The target is a PqqD family protein from Lysobacter daejeonensis, or possibly one domain of it. Its binding site combines a stretch of strand, an adjoining loop and nearby helices. The binder is a nanobody of 119 residues, numbered sequentially along the chain rather than by an antibody scheme. Every structure and every effect on binding described here is inferred by computation, and none has been observed.

Target sequence: MASNAHLSPDVRMQVTGTESVLLDLRSERYFGLNAVGTRVWQLLTANPSLQAAHQAVLQEYEVGADQLAQDMLTLVAQLAEAGLLTLDA

Starting nanobody: QVQLQESGGGLVQAGGSLRLSCAASGSSFSGLEVGWYRQAPGKLRELVAAITSKGSTRYADSVKGRFTISRDNAKNTVYLQMNSLKAEDTAVYYCNAQEYGVLMFELYWGQGTQVTVSS

Modelled complex:
């Protein structure tokens, strides 16, 4: 979680309750994010630090730190593969 | 991936009711979370209601108290009962299913089912 994640500027988000739908304007593909995924995306909009996002979600949710870190790495890999963010090396 | 088919849309007057169906074919439908989404002209698609594999439900604030999502696992079908319909409910309605607990999933859309609410 030491990396920064830079969200694509071409993504539009519609939030419903705690969940969201993303539209990538370049590919015209749609994605759903659950509550935790939505919160991670929102945190990264304000601060690209994955470590900061991880700590913020730990304070907001009753989750295990290791499980959350794995879920966030999976999420970030999926978002990067879809072209919705890029990671610093 | 499970194949889903939406049905039950139509033209209805404001204050009326419709029941939408999302029927699954192919492999396992049990264990999946199913969501109903809608897209009004000129807007992004939004989640309207969802039901987990265990039957827990959630709703957009704009439809709470008017819409009810339910599932019948014996028929591999999820329903959206829409009561007290308003003009702003006019949209194409889509269903999607995904594995429980995933943070992100791609939404693949079929043709959907059109709901038109007239005054």
């Amino acid at each position: 979680m030491a990396s920064n994640a830079h969200l694509s500027p071409d993504v539009r988000m519609q939030v419903t309750g705690t969940e969201s739908v993303l539209l990538d304007l370049r590919s015209e593909r749609y994605f759903g994010l659950n509550a935790v995924g939505t919160r991670v995306w929102q945190l990264l909009t304000a601060n690209p630090s994955l470590q900061a996002a991880h700590q913020a979600v730990l304070q907001e949710y009753e989750v295990g730190a290791d499980q959350l870190a794995q879920d966030m790495l999976t999420l970030v890999a999926q978002l990067a593969e879809a072209g919705l963010l890029t990671l610093d090396a | 991936q499970v194949q889903l088919q939406e049905s039950g849309g139509g033209l209805v007057q404001a204050g009326g009711s419709l029941r939408l169906s999302c029927a699954a074919s192919g492999s396992s439908f049990s264990g999946l979370e199913v969501g109903w989404y809608r897209q009004a002209p000129g807007k992004l698609r939004e989640l309207v209601a969802a039901i987990t594999s265990k039957g827990s439900t959630r709703y957009a604030d704009s439809v709470k108290g008017r819409f009810t999502i339910s599932r019948d696992n014996a028929k591999n079908t999820v329903y959206l009962q829409m009561n007290s319909l308003k003009a702003e409910d006019t949209a194409v309605y889509y269903c999607n299913a995904q594995e429980y607990g995933v943070l992100m999933f791609e939404l693949y859309w079929g043709q959907g089912t059109q709901v038109t609410v007239s005054s």

The target's strand runs from R29 to L33 and leads into N34, and the helices contribute residues such as V36, D71, L75 and Q78. The nanobody's CDR3 lies along this strand, with framework and CDR2 contacts to one side. Each round mutates the template, meaning the best design so far, which at first is the starting nanobody. Mutated positions always belong to the binder, and the residues they touch belong to the target.

What happens with R58V+L107Q? R58, in CDR2, forms a salt bridge with E19, while L107, in CDR3, rests against V21, Y30, F31 and G32 and shares a backbone hydrogen bond with Y30. The calculation strongly disfavors the pair and finds no reliable binding pose. Losing the charge pair could be responsible, as could placing an amide among nonpolar groups.

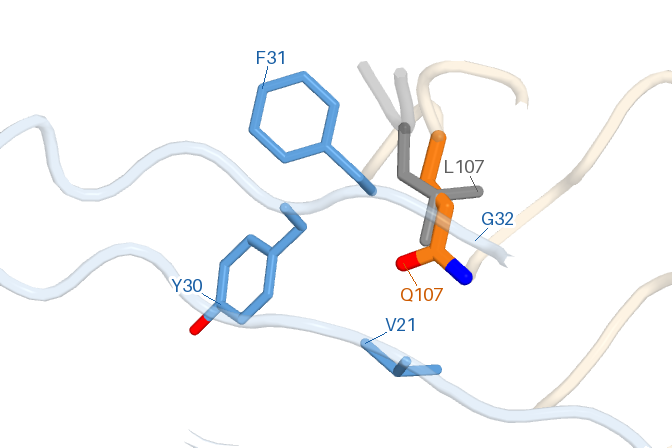
L107Q beside V21, Y30, F31 and G32, with the old side chain in gray, the new one in orange and target residues in blue. Dashes in these pictures mark polar contacts in a single prediction; a bond that most other predictions lack is treated as absent in the text.

How does L107E fare alone, putting an acid where leucine meets V21 and the strand? It is disfavored, and the pose becomes uncertain. A carboxylate is costly to pull away from water, and these neighbors probably offer little in return.

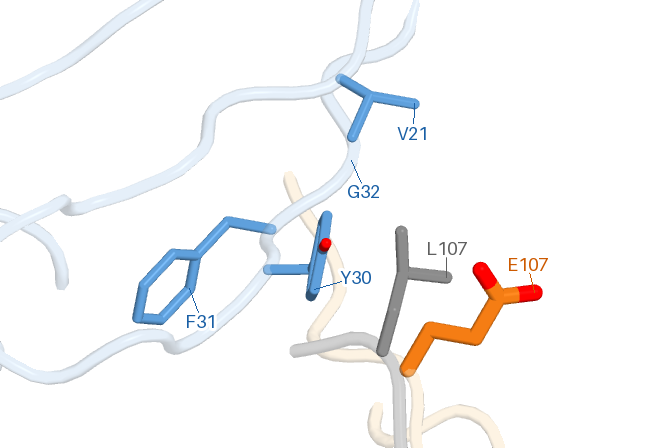
L107E with the target's V21, Y30, F31 and G32.

What about R58K+L103G? R58 pairs with E19, and L103, in CDR3, touches N34, V36, D71 and L75 while bonding backbone to backbone with N34. The calculation disfavors this variant, leaving its placement unresolved. Lysine keeps the positive charge, whereas glycine removes a whole side chain and loosens the loop, so L103G is the likelier cause, though it is not tested alone.

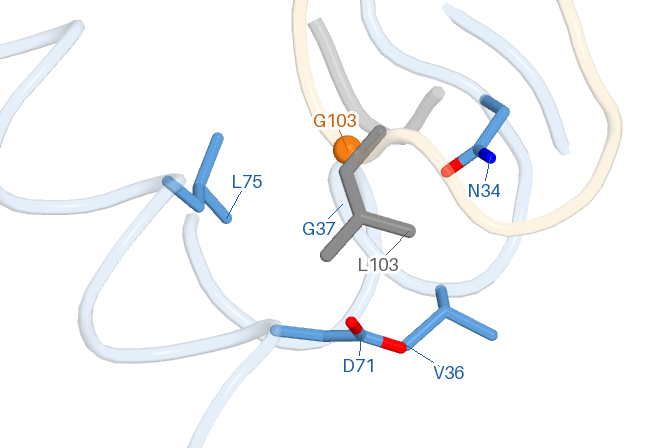
L103G with the target's N34, V36, G37, D71 and L75.

Where does R58Y+G101R lead, replacing the partner of E19 and a CDR3 glycine that only grazes N34? The result is disfavored, with no dependable pose. Tyrosine cannot form the salt bridge, and arginine may restrict a backbone that glycine leaves flexible.

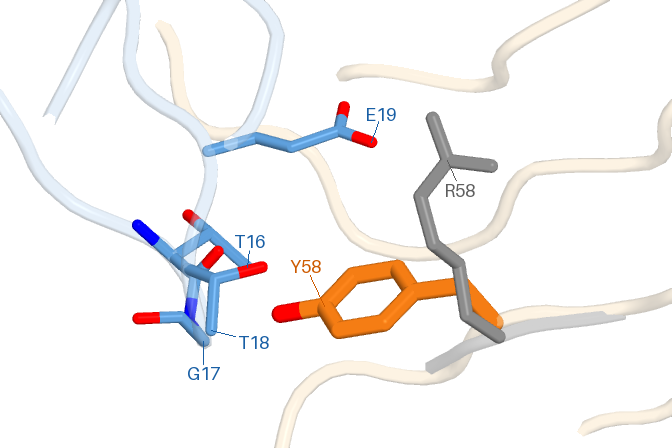
R58Y near the target's T16, G17, T18 and E19, with the variant laid onto the earlier design's pose.

How does the strand take F105S+E106D? In CDR3, F105 lies on G32 and bonds to its backbone, and E106 forms a salt bridge with R29 while leaning on F31. These mutations are disfavored by the calculation, which cannot settle on a complex. Aspartate keeps the charge but may not reach R29, and serine is less inclined than phenylalanine to adopt a strand shape.

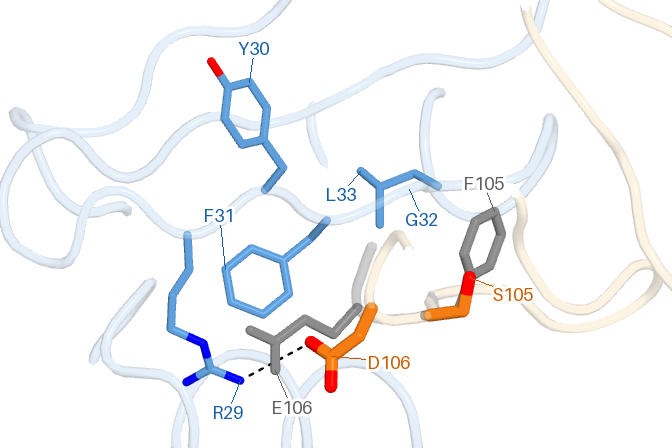
F105S and E106D along the target's R29, Y30, F31, G32 and L33.

What does G101L+V102I do? G101 scarcely meets N34, and the backbone of its CDR3 neighbor V102 hydrogen bonds to that residue. The pair is heavily disfavored, and no trustworthy pose emerges. The sparse original contacts do not explain so large a penalty.

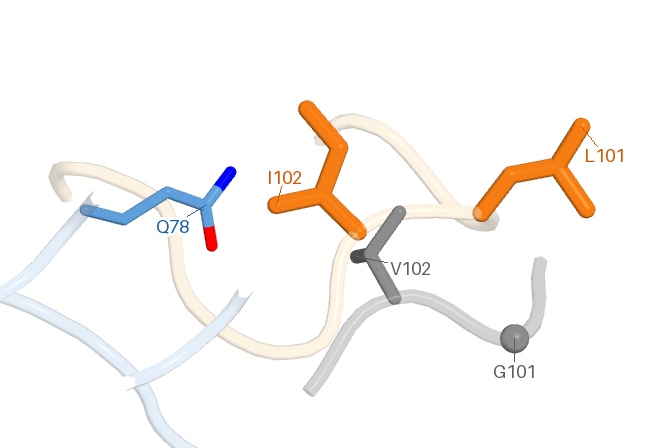
G101L and V102I near the target's Q78.

Suppose two acids are shortened, as in E33D+E106D: what follows? The binder's E33, in CDR1, sits near the like charge of E19, and E106 bridges to R29. The calculation disfavors the combination, and the binding mode is unclear. Any relief of repulsion at E19 may be outweighed by a poorer reach to R29.

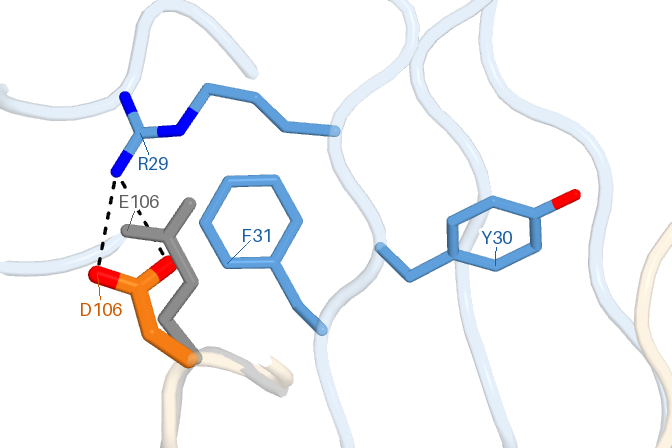
E106D with the target's R29, Y30 and F31.

What comes of M104V+L107R? M104, in CDR3, nestles among F31, L33, L75, Q78 and L79, and L107 covers V21 and the strand. This round is disfavored by a wide margin and yields no credible pose. Valine may be too short for the hollow between strand and helix, and arginine brings charge to a largely nonpolar patch.

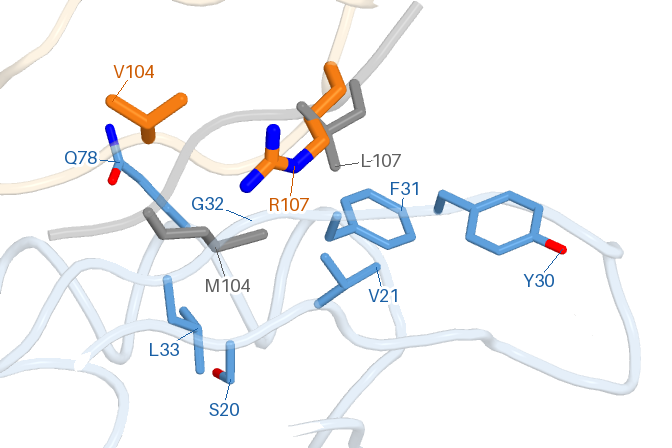
M104V and L107R with the target's S20, V21, Y30, F31, G32, L33 and Q78.

And M104L+E106Y, which alters both the methionine in that hollow and the glutamate paired with R29? The calculation disfavors it strongly, again without a reliable placement. Branched leucine may fit less well than flexible methionine, and tyrosine gives up the charge pair. Either could account for the result.

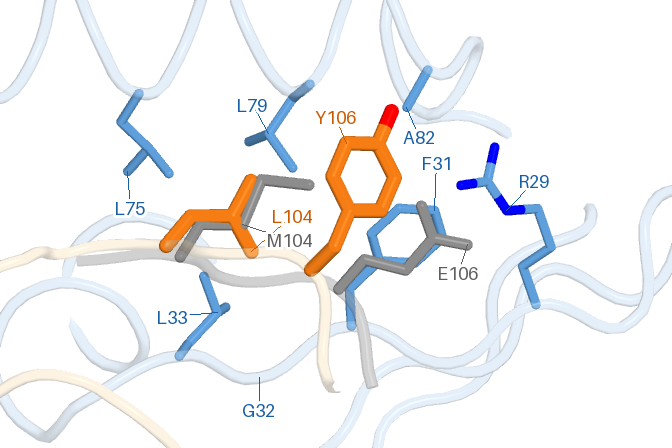
M104L and E106Y with the target's R29, F31, G32, L33, L75, L79 and A82.

What does L103W do at the position that touches N34, V36, D71 and L75? It is favored by the calculation and becomes the template. Tryptophan keeps those contacts and the backbone bond with N34, and it also reaches M72, although V102 loses its own hydrogen bond to N34. The broad indole ring probably fills the space between the helices more completely than leucine does.

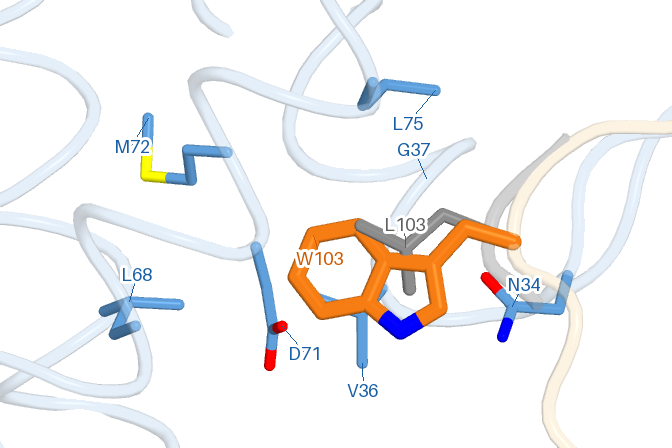
L103W with the target's N34, V36, G37, L68, D71, M72 and L75.

With W103 in place, how does R58G+E106R fare, changing the partners of E19 and R29? The pair is sharply disfavored, and the pose is no longer dependable. Neither original salt bridge can form, and an arginine at 106 would be expected to repel R29.

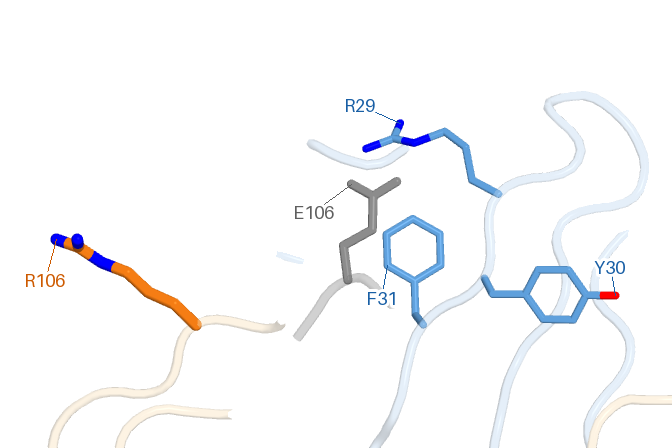
E106R near the target's R29, Y30 and F31, with the variant laid onto the earlier design's pose.

What about V102L+L107M, where V102 now just brushes N34 and L107 still spans V21 and the strand? The calculation disfavors it. Both new residues keep the contacts of the old ones, but in the framework Y37 leaves V21, L44 leaves R12 and R45 leaves Y30. The binder may sit a little differently, though the local contacts give no clear reason for the decline.

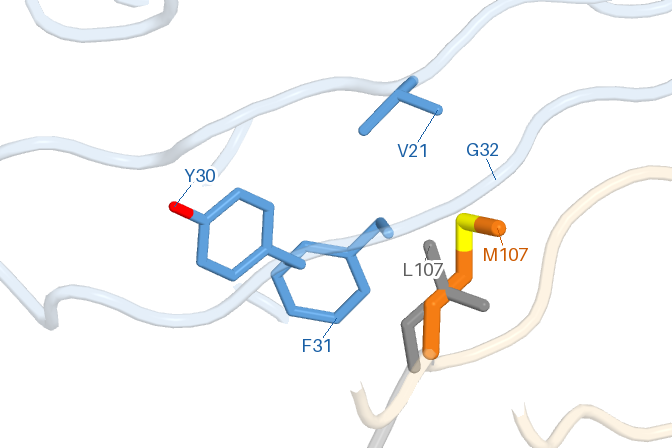
L107M with the target's V21, Y30, F31 and G32.

How is G101L+L107S received? G101 has no steady contact in this template, while L107 touches V21, Y30, F31 and G32. The calculation favors the pair, and both mutations are carried forward. L101 rests on Q78, V102 gains D71 and T74, and the binder's Q1 meets R29. S107 retains only Y30, backbone bond included, while Y37 and L44 lose contacts with V21, R12 and Q14.

The interface seems to shift toward the helix, which may repay the smaller footprint at 107. Neither mutation can take the credit alone, and G101L has already appeared in a disfavored pair, so its effect may depend on its neighbors.

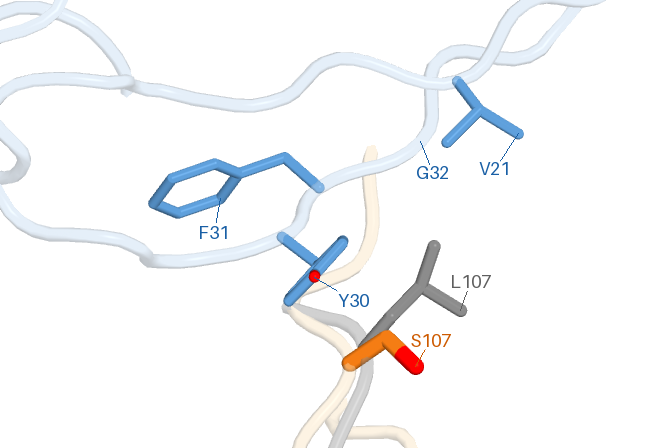
L107S with the target's V21, Y30, F31 and G32.

What follows from L101Y+F105E, given that L101 lies on Q78 and F105 on G32? This variant is strongly disfavored and cannot be placed with any certainty. Tyrosine may be too bulky beside the helix, or glutamate may be poorly accommodated over G32, with no opposite charge among that position's contacts.

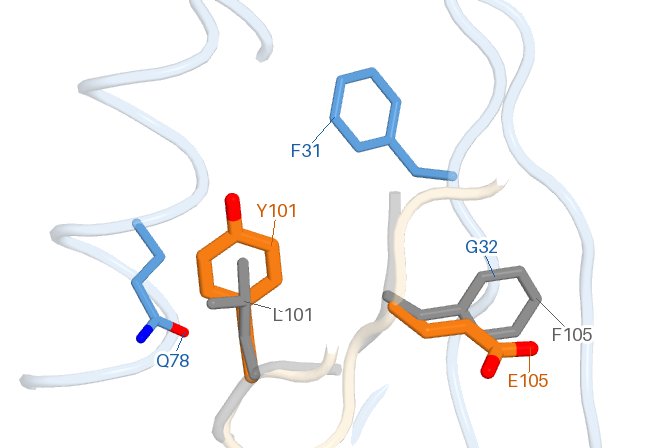
L101Y and F105E with the target's F31, G32 and Q78.

What if W103L restores the leucine, now that tryptophan touches N34, V36, G37, L68, D71, M72 and L75? The calculation disfavors the reversal by a large margin. Leucine keeps the backbone bond with N34 but loses G37, L68 and M72. Single mutations in both directions now agree, which suggests that filling this pocket is what makes tryptophan valuable.

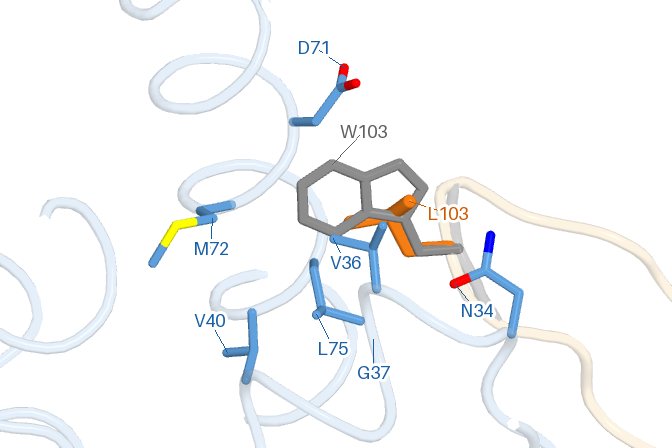
W103L with the target's N34, V36, G37, V40, D71, M72 and L75.

How does F105K do alone, replacing the ring on G32 at a position whose backbone bonds to that glycine? It is heavily disfavored, with no reliable pose. With serine at 107, this part of the loop may be too weakly held to spare the ring.

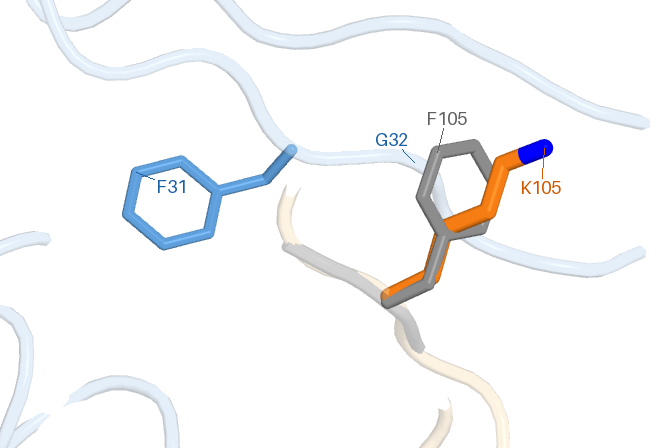
F105K with the target's F31 and G32.

And F105K+S107I, which changes that same residue on G32 along with the serine that touches only Y30? The calculation favors this pair, making it the template. K105 keeps both the contact and the backbone bond with G32, while I107 holds Y30 and adds F31.

This variant differs from the previous one only at 107, so isoleucine is what makes the difference when lysine is present. Its branched, nonpolar side chain suits a strand and plausibly steadies the pairing. Whether lysine itself helps is unknown, since S107I is not tried without it.

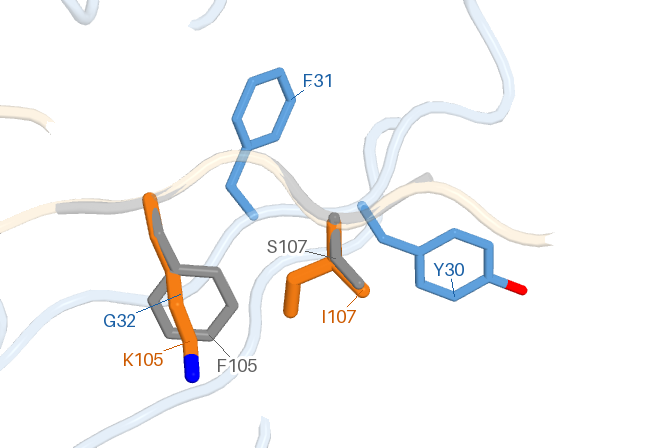
F105K and S107I with the target's Y30, F31 and G32.

What becomes of this template under W103L+E106D, with W103 lodged between the helices and E106 paired with R29? The combination is strongly disfavored, and its pose is unresolved. The smaller residue at 103 probably leaves the pocket underfilled again, and the shorter acid may add to the cost.

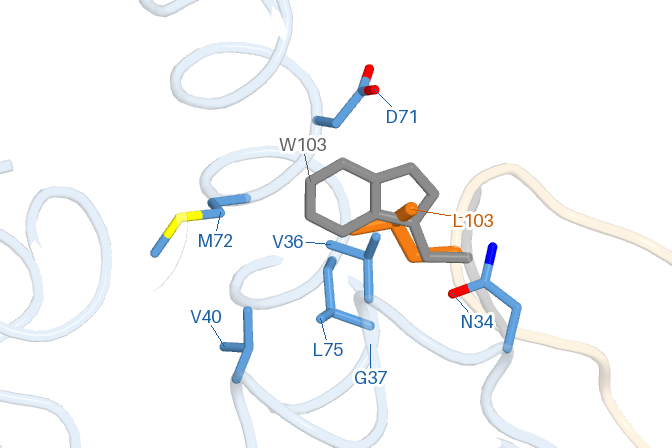
W103L with the target's N34, V36, G37, V40, D71, M72 and L75.

The best design overall therefore carries G101L+L103W+F105K+L107I. The calculation favors it greatly over the start and predicts its interface with confidence.

Final nanobody: QVQLQESGGGLVQAGGSLRLSCAASGSSFSGLEVGWYRQAPGKLRELVAAITSKGSTRYADSVKGRFTISRDNAKNTVYLQMNSLKAEDTAVYYCNAQEYLVWMKEIYWGQGTQVTVSS

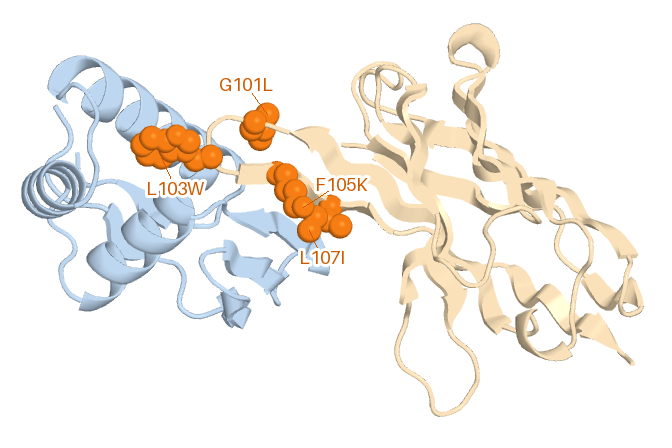
The whole final complex, with the target in pale blue, the binder in pale orange and side chains that differ from the start as orange spheres.

So what does this target want from a binder? The predictions favor an interface carried by CDR3, whose backbone at 103, 105 and 107 hydrogen bonds to N34, G32 and Y30. The clearest preference is for a large aromatic side chain at 103, where tryptophan reaches V36, G37, L68, M72 and L75. Beside it, the favored design keeps a flexible, nonpolar methionine at 104 against F31, L75, Q78 and L79, and a full-length acid at 106 for R29, which the binder's Q1 also contacts. L101 and V102 add modest nonpolar side chains along the helix at D71, T74 and Q78.

Positions 105 and 107 are best chosen together: lysine at 105 is favored with isoleucine at 107, and disfavored with serine there. The predictions argue against shrinking 103 or putting an acid at 107. Every variant that replaces M104, E106 or R58 is also disfavored, but each carries a second mutation, so those warnings are less certain, especially for R58, which is not among the final contacts.